Engineer: A tryptophan sits on a strand of our target, a RelE/ParE family toxin from a type II toxin-antitoxin system in unclassified Euryarchaeota. How does our 66-residue minibinder meet it?

Target: MAKPKLLGIDYAAEAAPVLEEWRRSAREGDGKEKRLAKAKLKSLATFETRAWTNPLTAGDPVAKDRWPGILVRDYGDDIPNLFRFELAERWRGYYSLVGEPGGARVWILYLWDHRMYSKQSGYSKK

Starting binder: MEDSYEARRLRIKLLLQQVAWKEGLSFSNKGNFRAIYNEFLREYPDLTGESDREEVKEILRKLMSQ

Co-folded model of the target and the binder:
Amino acid sequence: MAKPKLLGIDYAAEAAPVLEEWRRSAREGDGKEKRLAKAKLKSLATFETRAWTNPLTAGDPVAKDRWPGILVRDYGDDIPNLFRFELAERWRGYYSLVGEPGGARVWILYLWDHRMYSKQSGYSKK
Amino acid sequence: MEDSYEARRLRIKLLLQQVAWKEGLSFSNKGNFRAIYNEFLREYPDLTGESDREEVKEILRKLMSQ
Repeated sequence: MAKPKLLGIDYAAEAAPVLEEWRRSAREGDGKEKRLAKAKLKSLATFETRAWTNPLTAGDPVAKDRWPGILVRDYGDDIPNLFRFELAERWRGYYSLVGEPGGARVWILYLWDHRMYSKQSGYSKK
Repeated sequence: MEDSYEARRLRIKLLLQQVAWKEGLSFSNKGNFRAIYNEFLREYPDLTGESDREEVKEILRKLMSQ
């Protein structure tokens, strides 16, 4: 499998606010809030290192019949592929690898806690 | 990963959504069209050469028409 040249990692409109909240909590939160935010940010940095190494293996591919239904509402019907990865504190992320001149870019579409992930991915056994 | 017309249009769409989020501008308010468009032009001059501007507007219209 030929890995693409990764040109960047971006956070799309449903994921970026979550990342910004983690950054704020890590700077300004108290005790447990700060520790949990730092753990999530560290796990995200570990994921990003894996993605820079090989974006095709940093996450697990998601079969199209298992894609969250709200993906079309949020991003349209033209997302070409979907991958899922795990983070600290039972969080999950989703990304798509999207081509651009000279390589590809990881677009992180969602960062979900375990409750949202279960709700949106059919985790409760459909 | 291939560099294609569809991938470029998707990239523009994702960036327009980011810009709207950063500026606190809802796509459901059609009065926001010009503000979102102008901010996109300012942030992404490499994607908004003169020949590209109509494509950006088309994609933004679709986002706002839902």

Analyst: The binder's first helix lies across that residue, Trp107, and reaches the target's Tyr75 and acidic loops. Every structure and binding outcome here is computed, not measured.

Engineer: The binder's Gln18 touches target Trp107 and hydrogen-bonds to the Tyr11 backbone. With glutamate in place of Gln18, is predicted binding worse?

Analyst: Yes, far worse, and no reliable bound arrangement emerges. Glutamate probably fails because it brings a charge and lacks the amide's hydrogen-bond donor.

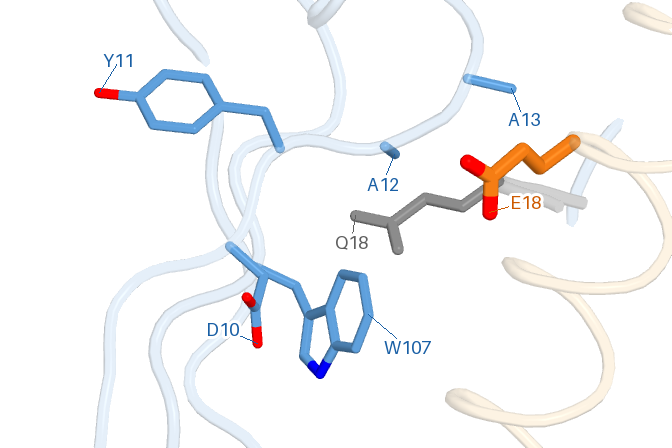
Glutamate in place of Gln18 near target Tyr11 and Trp107, with the old side chain gray, the new orange and target residues blue. The close-ups each come from a single predicted structure, whose polar contacts are dashed; the discussion ignores those that don't recur across predictions.

Engineer: Binder Lys13 forms a salt bridge with target Asp78 and a hydrogen bond to the Tyr75 backbone. Does methionine in place of Lys13 favour binding or disfavour it?

Analyst: The prediction strongly disfavours it. Methionine rests against both residues but makes neither bond. Binder Arg9 picks up a salt bridge to Asp78, apparently without compensating, while binder Gln17 loses its hydrogen bond.

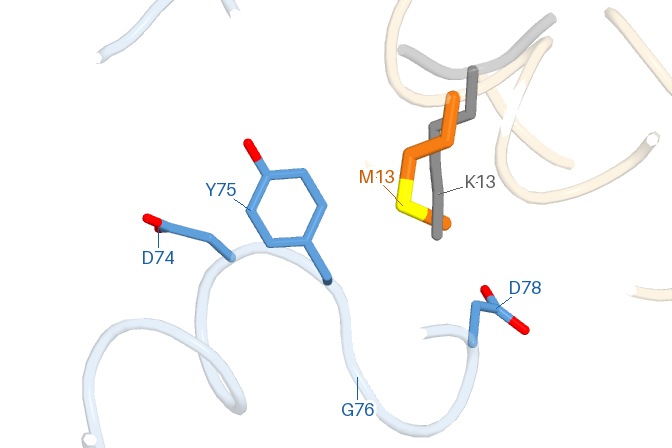
Methionine in place of Lys13, with target Tyr75 and Asp78.

Engineer: Binder Leu10 nestles against target Asp78, Ile79 and Val98. Does methionine in place of Leu10 undermine the interface?

Analyst: Yes, it is modelled as worse. Methionine adds target Tyr75 to those contacts, but bonds shift elsewhere, and binder Arg11 loses its salt bridge to target Glu100. Branched, less flexible leucine may fit better.

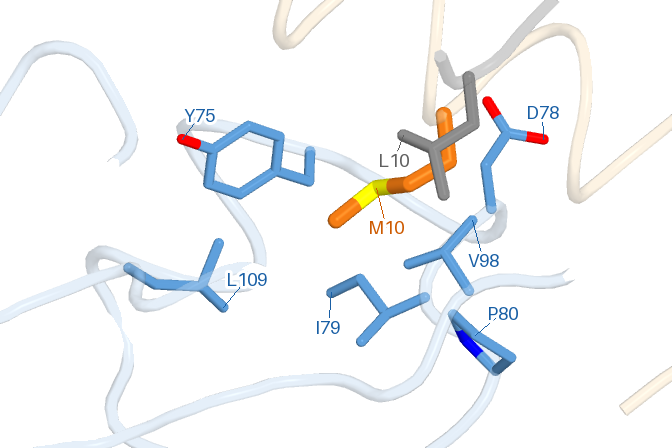
Methionine in place of Leu10, with target Tyr75, Asp78, Ile79 and Val98.

Engineer: Binder Gln17 hydrogen-bonds to the backbone of target Asp74. Does lysine in place of Gln17 reduce affinity?

Analyst: No, it raises predicted affinity, and this variant becomes the working design. Lysine forms a salt bridge with target Glu14, hydrogen-bonds to Tyr75, and lies against Ala13 and Tyr75. Its long chain and charged tip likely suit that mixed surface, although binder Arg11 loses its salt bridge.

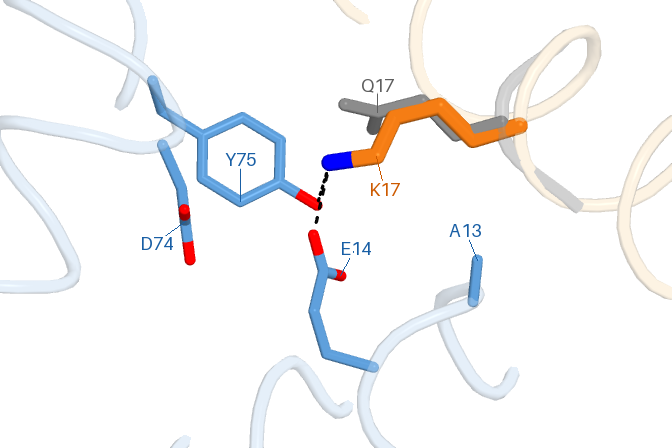
Lysine in place of Gln17, with target Ala13, Glu14, Asp74 and Tyr75.

Engineer: Binder Asp3, in the opening loop, touches target Glu100 and Pro101. How does proline in place of Asp3 compare with the working design?

Analyst: The predictions match closely, so Asp3 stays. Proline keeps both contacts, suggesting that the acid is dispensable. Binder Arg11 regains its salt bridge, while binder Met1 loses its packing.

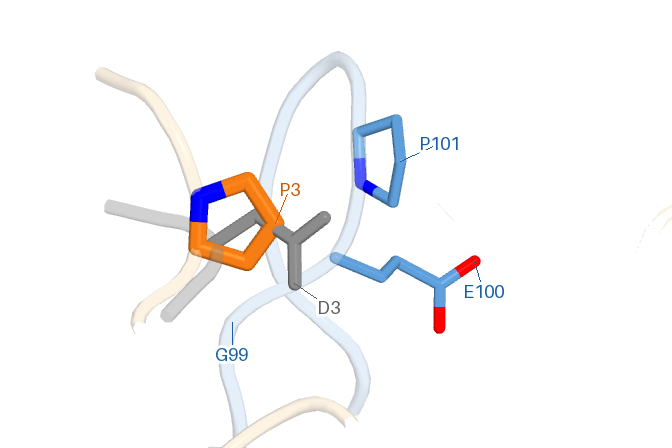
Proline in place of Asp3, with target Glu100 and Pro101.

Engineer: Binder Lys13 now touches target Tyr75, bonds to the Asp74 backbone and pairs with Asp78. Is a variant with arginine in place of Lys13 worse at binding?

Analyst: Yes, it is predicted to be worse. Arginine keeps all three interactions, so the contacts don't explain the drop.

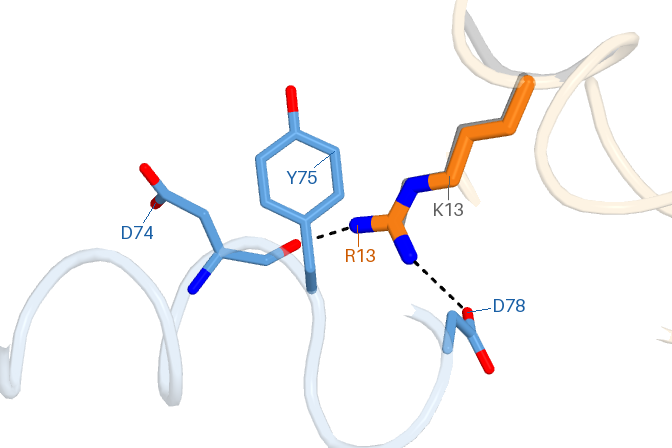
Arginine in place of Lys13, with target Asp74, Tyr75 and Asp78.

Engineer: Binder Leu14 sits against target Tyr75 and Trp107. Does aspartate in place of Leu14 help or hinder?

Analyst: It greatly hinders computed binding, leaving no trustworthy pose. A short, charged side chain presumably covers those aromatic rings poorly and is costly to remove from water.

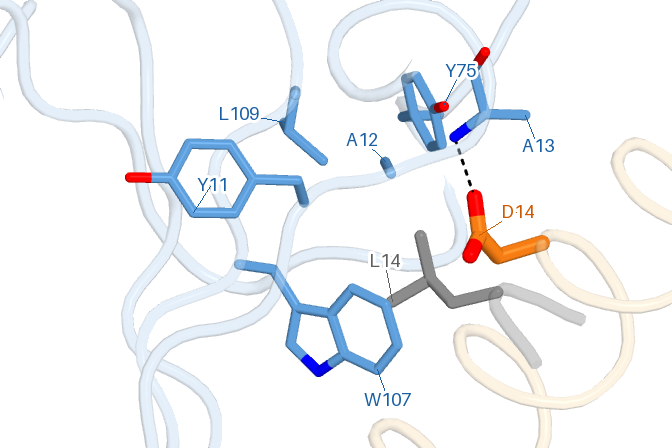
Aspartate in place of Leu14, with target Tyr75 and Trp107.

Engineer: Does asparagine in place of Gln18 undermine what that binder position does at target Tyr11 and Trp107?

Analyst: Overall it keeps pace in the prediction, and Gln18 stays. Asparagine gives up Trp107 but hydrogen-bonds to the backbones of target Tyr11 and Ala13. Given the glutamate result, a neutral amide seems to matter more than length.

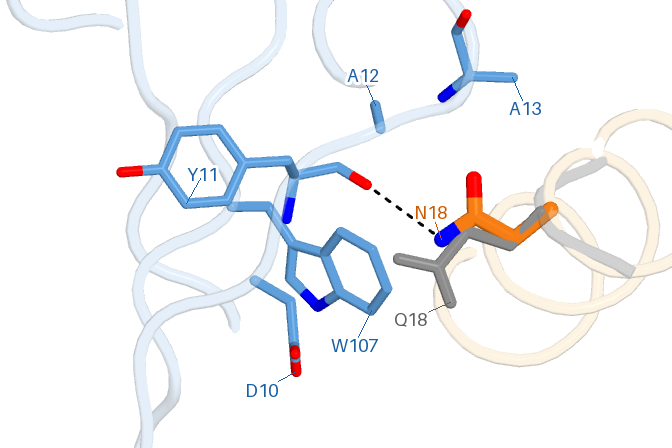
Asparagine in place of Gln18, with target Tyr11, Ala13 and Trp107.

Engineer: Binder Arg11 now hydrogen-bonds to the backbone of target Gly99 and leans on Glu100. Does leucine in place of Arg11 lower affinity?

Analyst: Yes, predicted affinity falls sharply. Leucine touches target Trp107 instead, and the binder's Met1 and Asp3 each lose a contact. Arginine's long, polar reach may anchor this end of the binder.

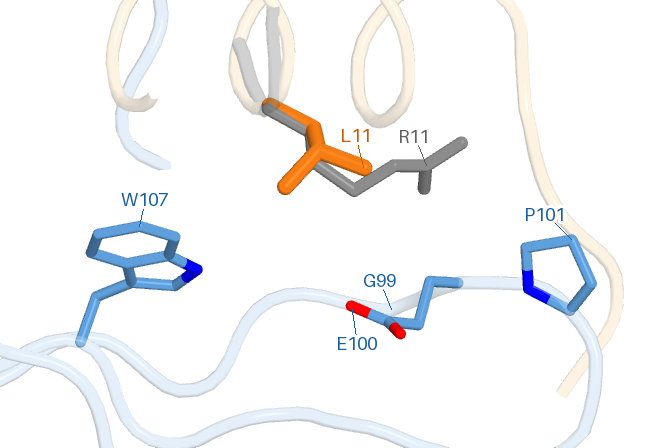
Leucine in place of Arg11, with target Gly99, Glu100 and Trp107.

Engineer: How does glycine in place of Asp3, the binder residue against target Glu100 and Pro101, measure up?

Analyst: It falls short of the working design in the model. Glycine makes no lasting contact. Since proline is tolerated, this position probably needs some side chain to pack, or a less flexible backbone.

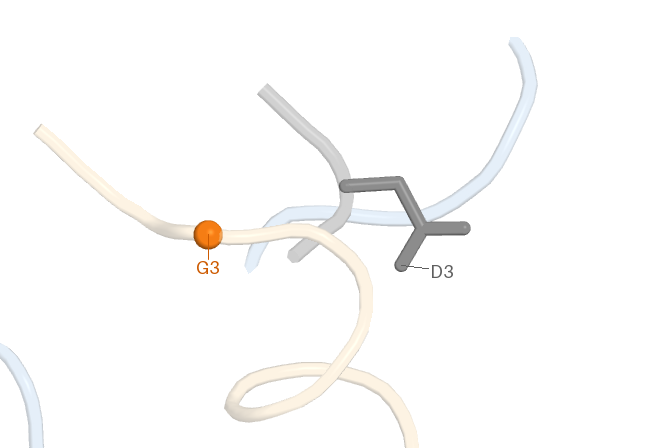
Glycine in place of Asp3, with the old binder overlaid on the new pose.

Engineer: Take glutamate in place of Arg11, the binder's link to target Gly99 and Glu100. Is that variant worse at binding?

Analyst: Yes, far worse by prediction. It puts a negative charge beside Glu100, and the binder's opening loop again loses contacts. Repulsion likely contributes, but neutral leucine also fares badly, so losing arginine may be enough.

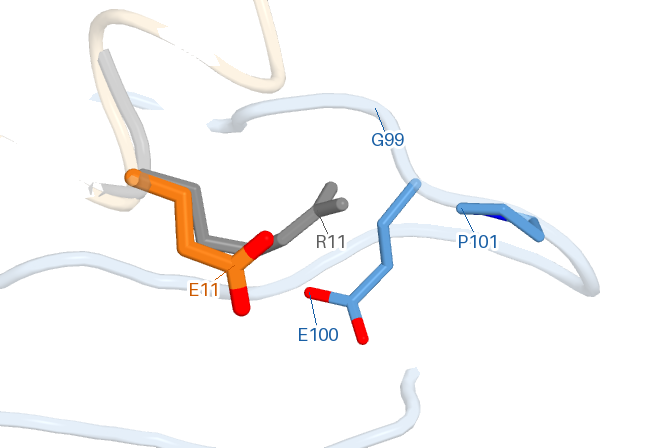
Glutamate in place of Arg11, with target Gly99, Glu100 and Pro101.

Engineer: Does tyrosine in place of Lys13, the binder's contact with target Asp74, Tyr75 and Asp78, favour binding?

Analyst: It disfavours predicted binding. Tyrosine keeps the backbone bond and the Tyr75 contact but loses the Asp78 salt bridge. Charge probably helps here, though the arginine variant suggests that lysine's shape counts too.

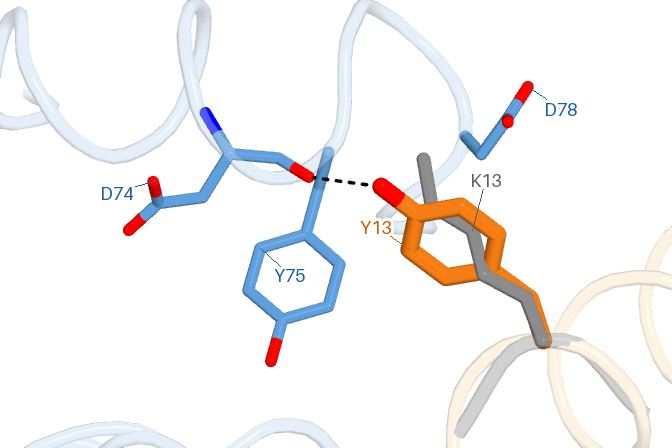
Tyrosine in place of Lys13, with target Asp74, Tyr75 and Asp78.

Engineer: The binder's Met1 touches target Leu97 and Ala104. Does phenylalanine in place of Met1 undermine the working design?

Analyst: No, it builds on it, with better predicted binding, and is carried forward alongside Lys17. The ring keeps Leu97, leaves Ala104, and reaches the target's own Met1, Pro4 and Leu56. A broad, rigid side chain plausibly covers this hydrophobic patch more fully.

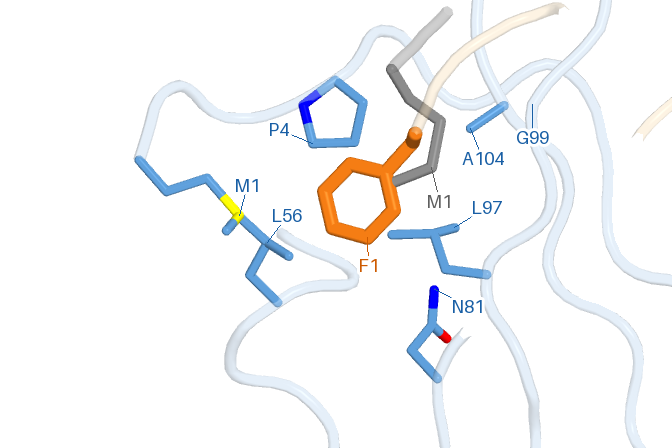
Phenylalanine in place of binder Met1, with target Met1, Pro4, Leu56 and Leu97.

Engineer: Binder Arg9 has no persistent target contact in the working design. Does lysine in place of Arg9 reduce affinity?

Analyst: No, computed affinity is about the same, so Arg9 stays. Lysine preserves the charge and likewise doesn't engage the target.

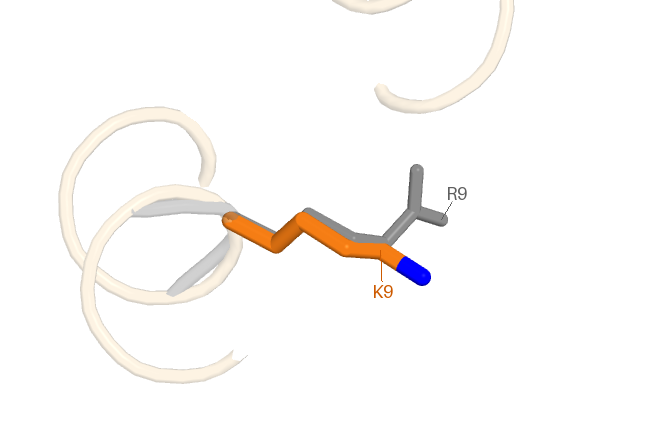
Lysine in place of Arg9, with no target residue close enough to draw.

Engineer: Binder Glu23, late in the first helix, also lacks a regular partner on the target. How does leucine in place of Glu23 compare?

Analyst: Predicted binding is much the same, and Glu23 remains. Leucine finds no partner either, which probably explains why losing the charge matters little.

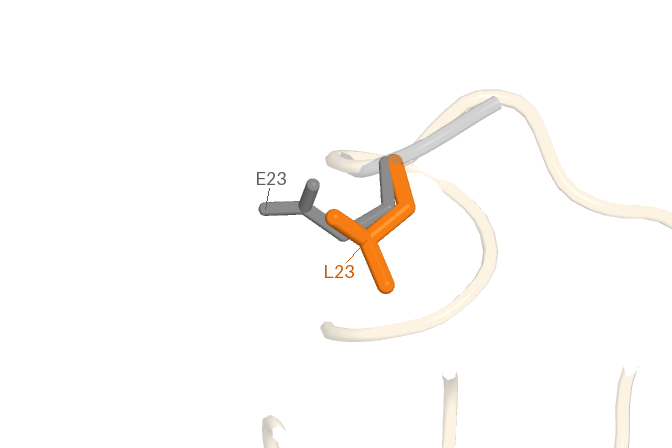
Leucine in place of Glu23, with no target residue nearby.

Engineer: Asn38, on the binder's second helix, is off the interface. Is binding worse with aspartate in place of Asn38?

Analyst: No, the predictions are comparable, and Asn38 is kept. The added charge seems too remote to affect the target.

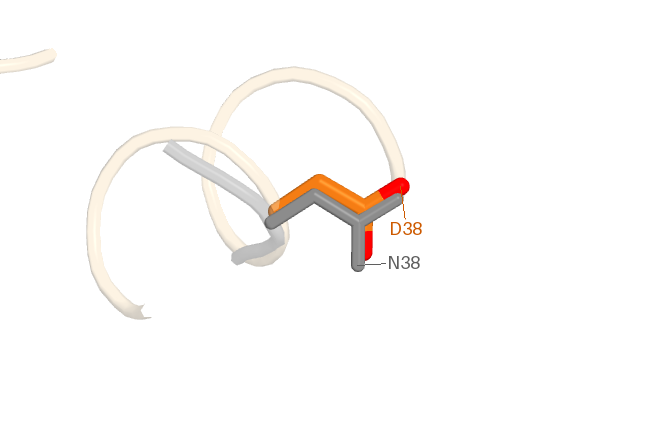
Aspartate in place of Asn38, with no target residue in view.

Engineer: Binder Val19 makes no consistent contact with the target. Does isoleucine in place of Val19 favour binding or disfavour it?

Analyst: Neither, the prediction suggests, so Val19 stays. The slightly larger side chain still doesn't settle against the target.

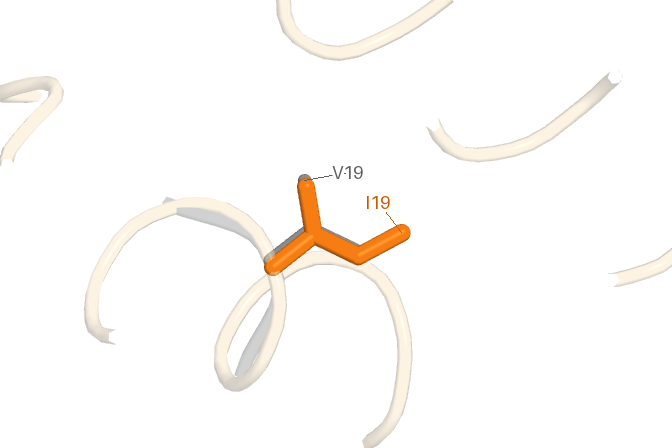
Isoleucine in place of Val19, with no target residue close by.

Engineer: Which design comes out best overall?

Analyst: The one with lysine in place of Gln17 and phenylalanine in place of Met1. It is predicted to bind far better than the start, with a confidently modelled interface.

Final binder: FEDSYEARRLRIKLLLKQVAWKEGLSFSNKGNFRAIYNEFLREYPDLTGESDREEVKEILRKLMSQ

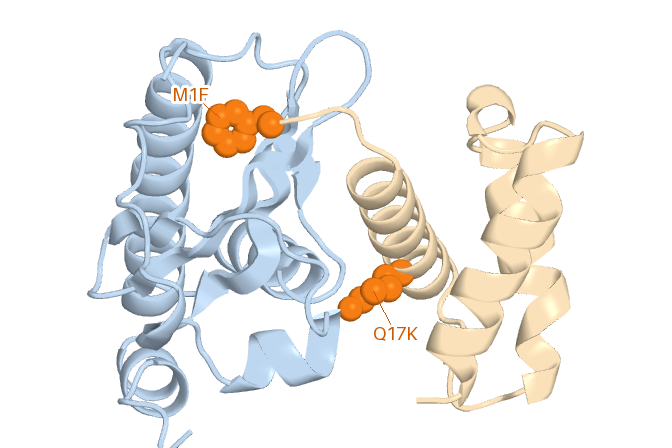
The final complex, with the target pale blue, the binder pale orange and the changed side chains as orange spheres.

Engineer: What does this target want from a binder?

Analyst: The predictions favour hydrophobic packing flanked by positive charges. For packing, that means binder Phe1 on the patch around target Leu97, Leu10 by Ile79 and Val98, and Leu14 against Tyr75 and Trp107. Binder Leu15 and Trp21 also pack, on target Trp107 and around Pro17 respectively, though neither is varied.

For polar contacts, they favour binder Arg11 by target Glu100, Lys13 at Asp78, Lys17 at Glu14, and a neutral amide at position 18 for the Tyr11 backbone. Binder position 3 accepts aspartate or proline.

They argue against acids at binder positions 11, 14 and 18, leucine at 11, methionine at 10, glycine at 3, and replacing Lys13, even with arginine. The replacements away from the interface make little predicted difference.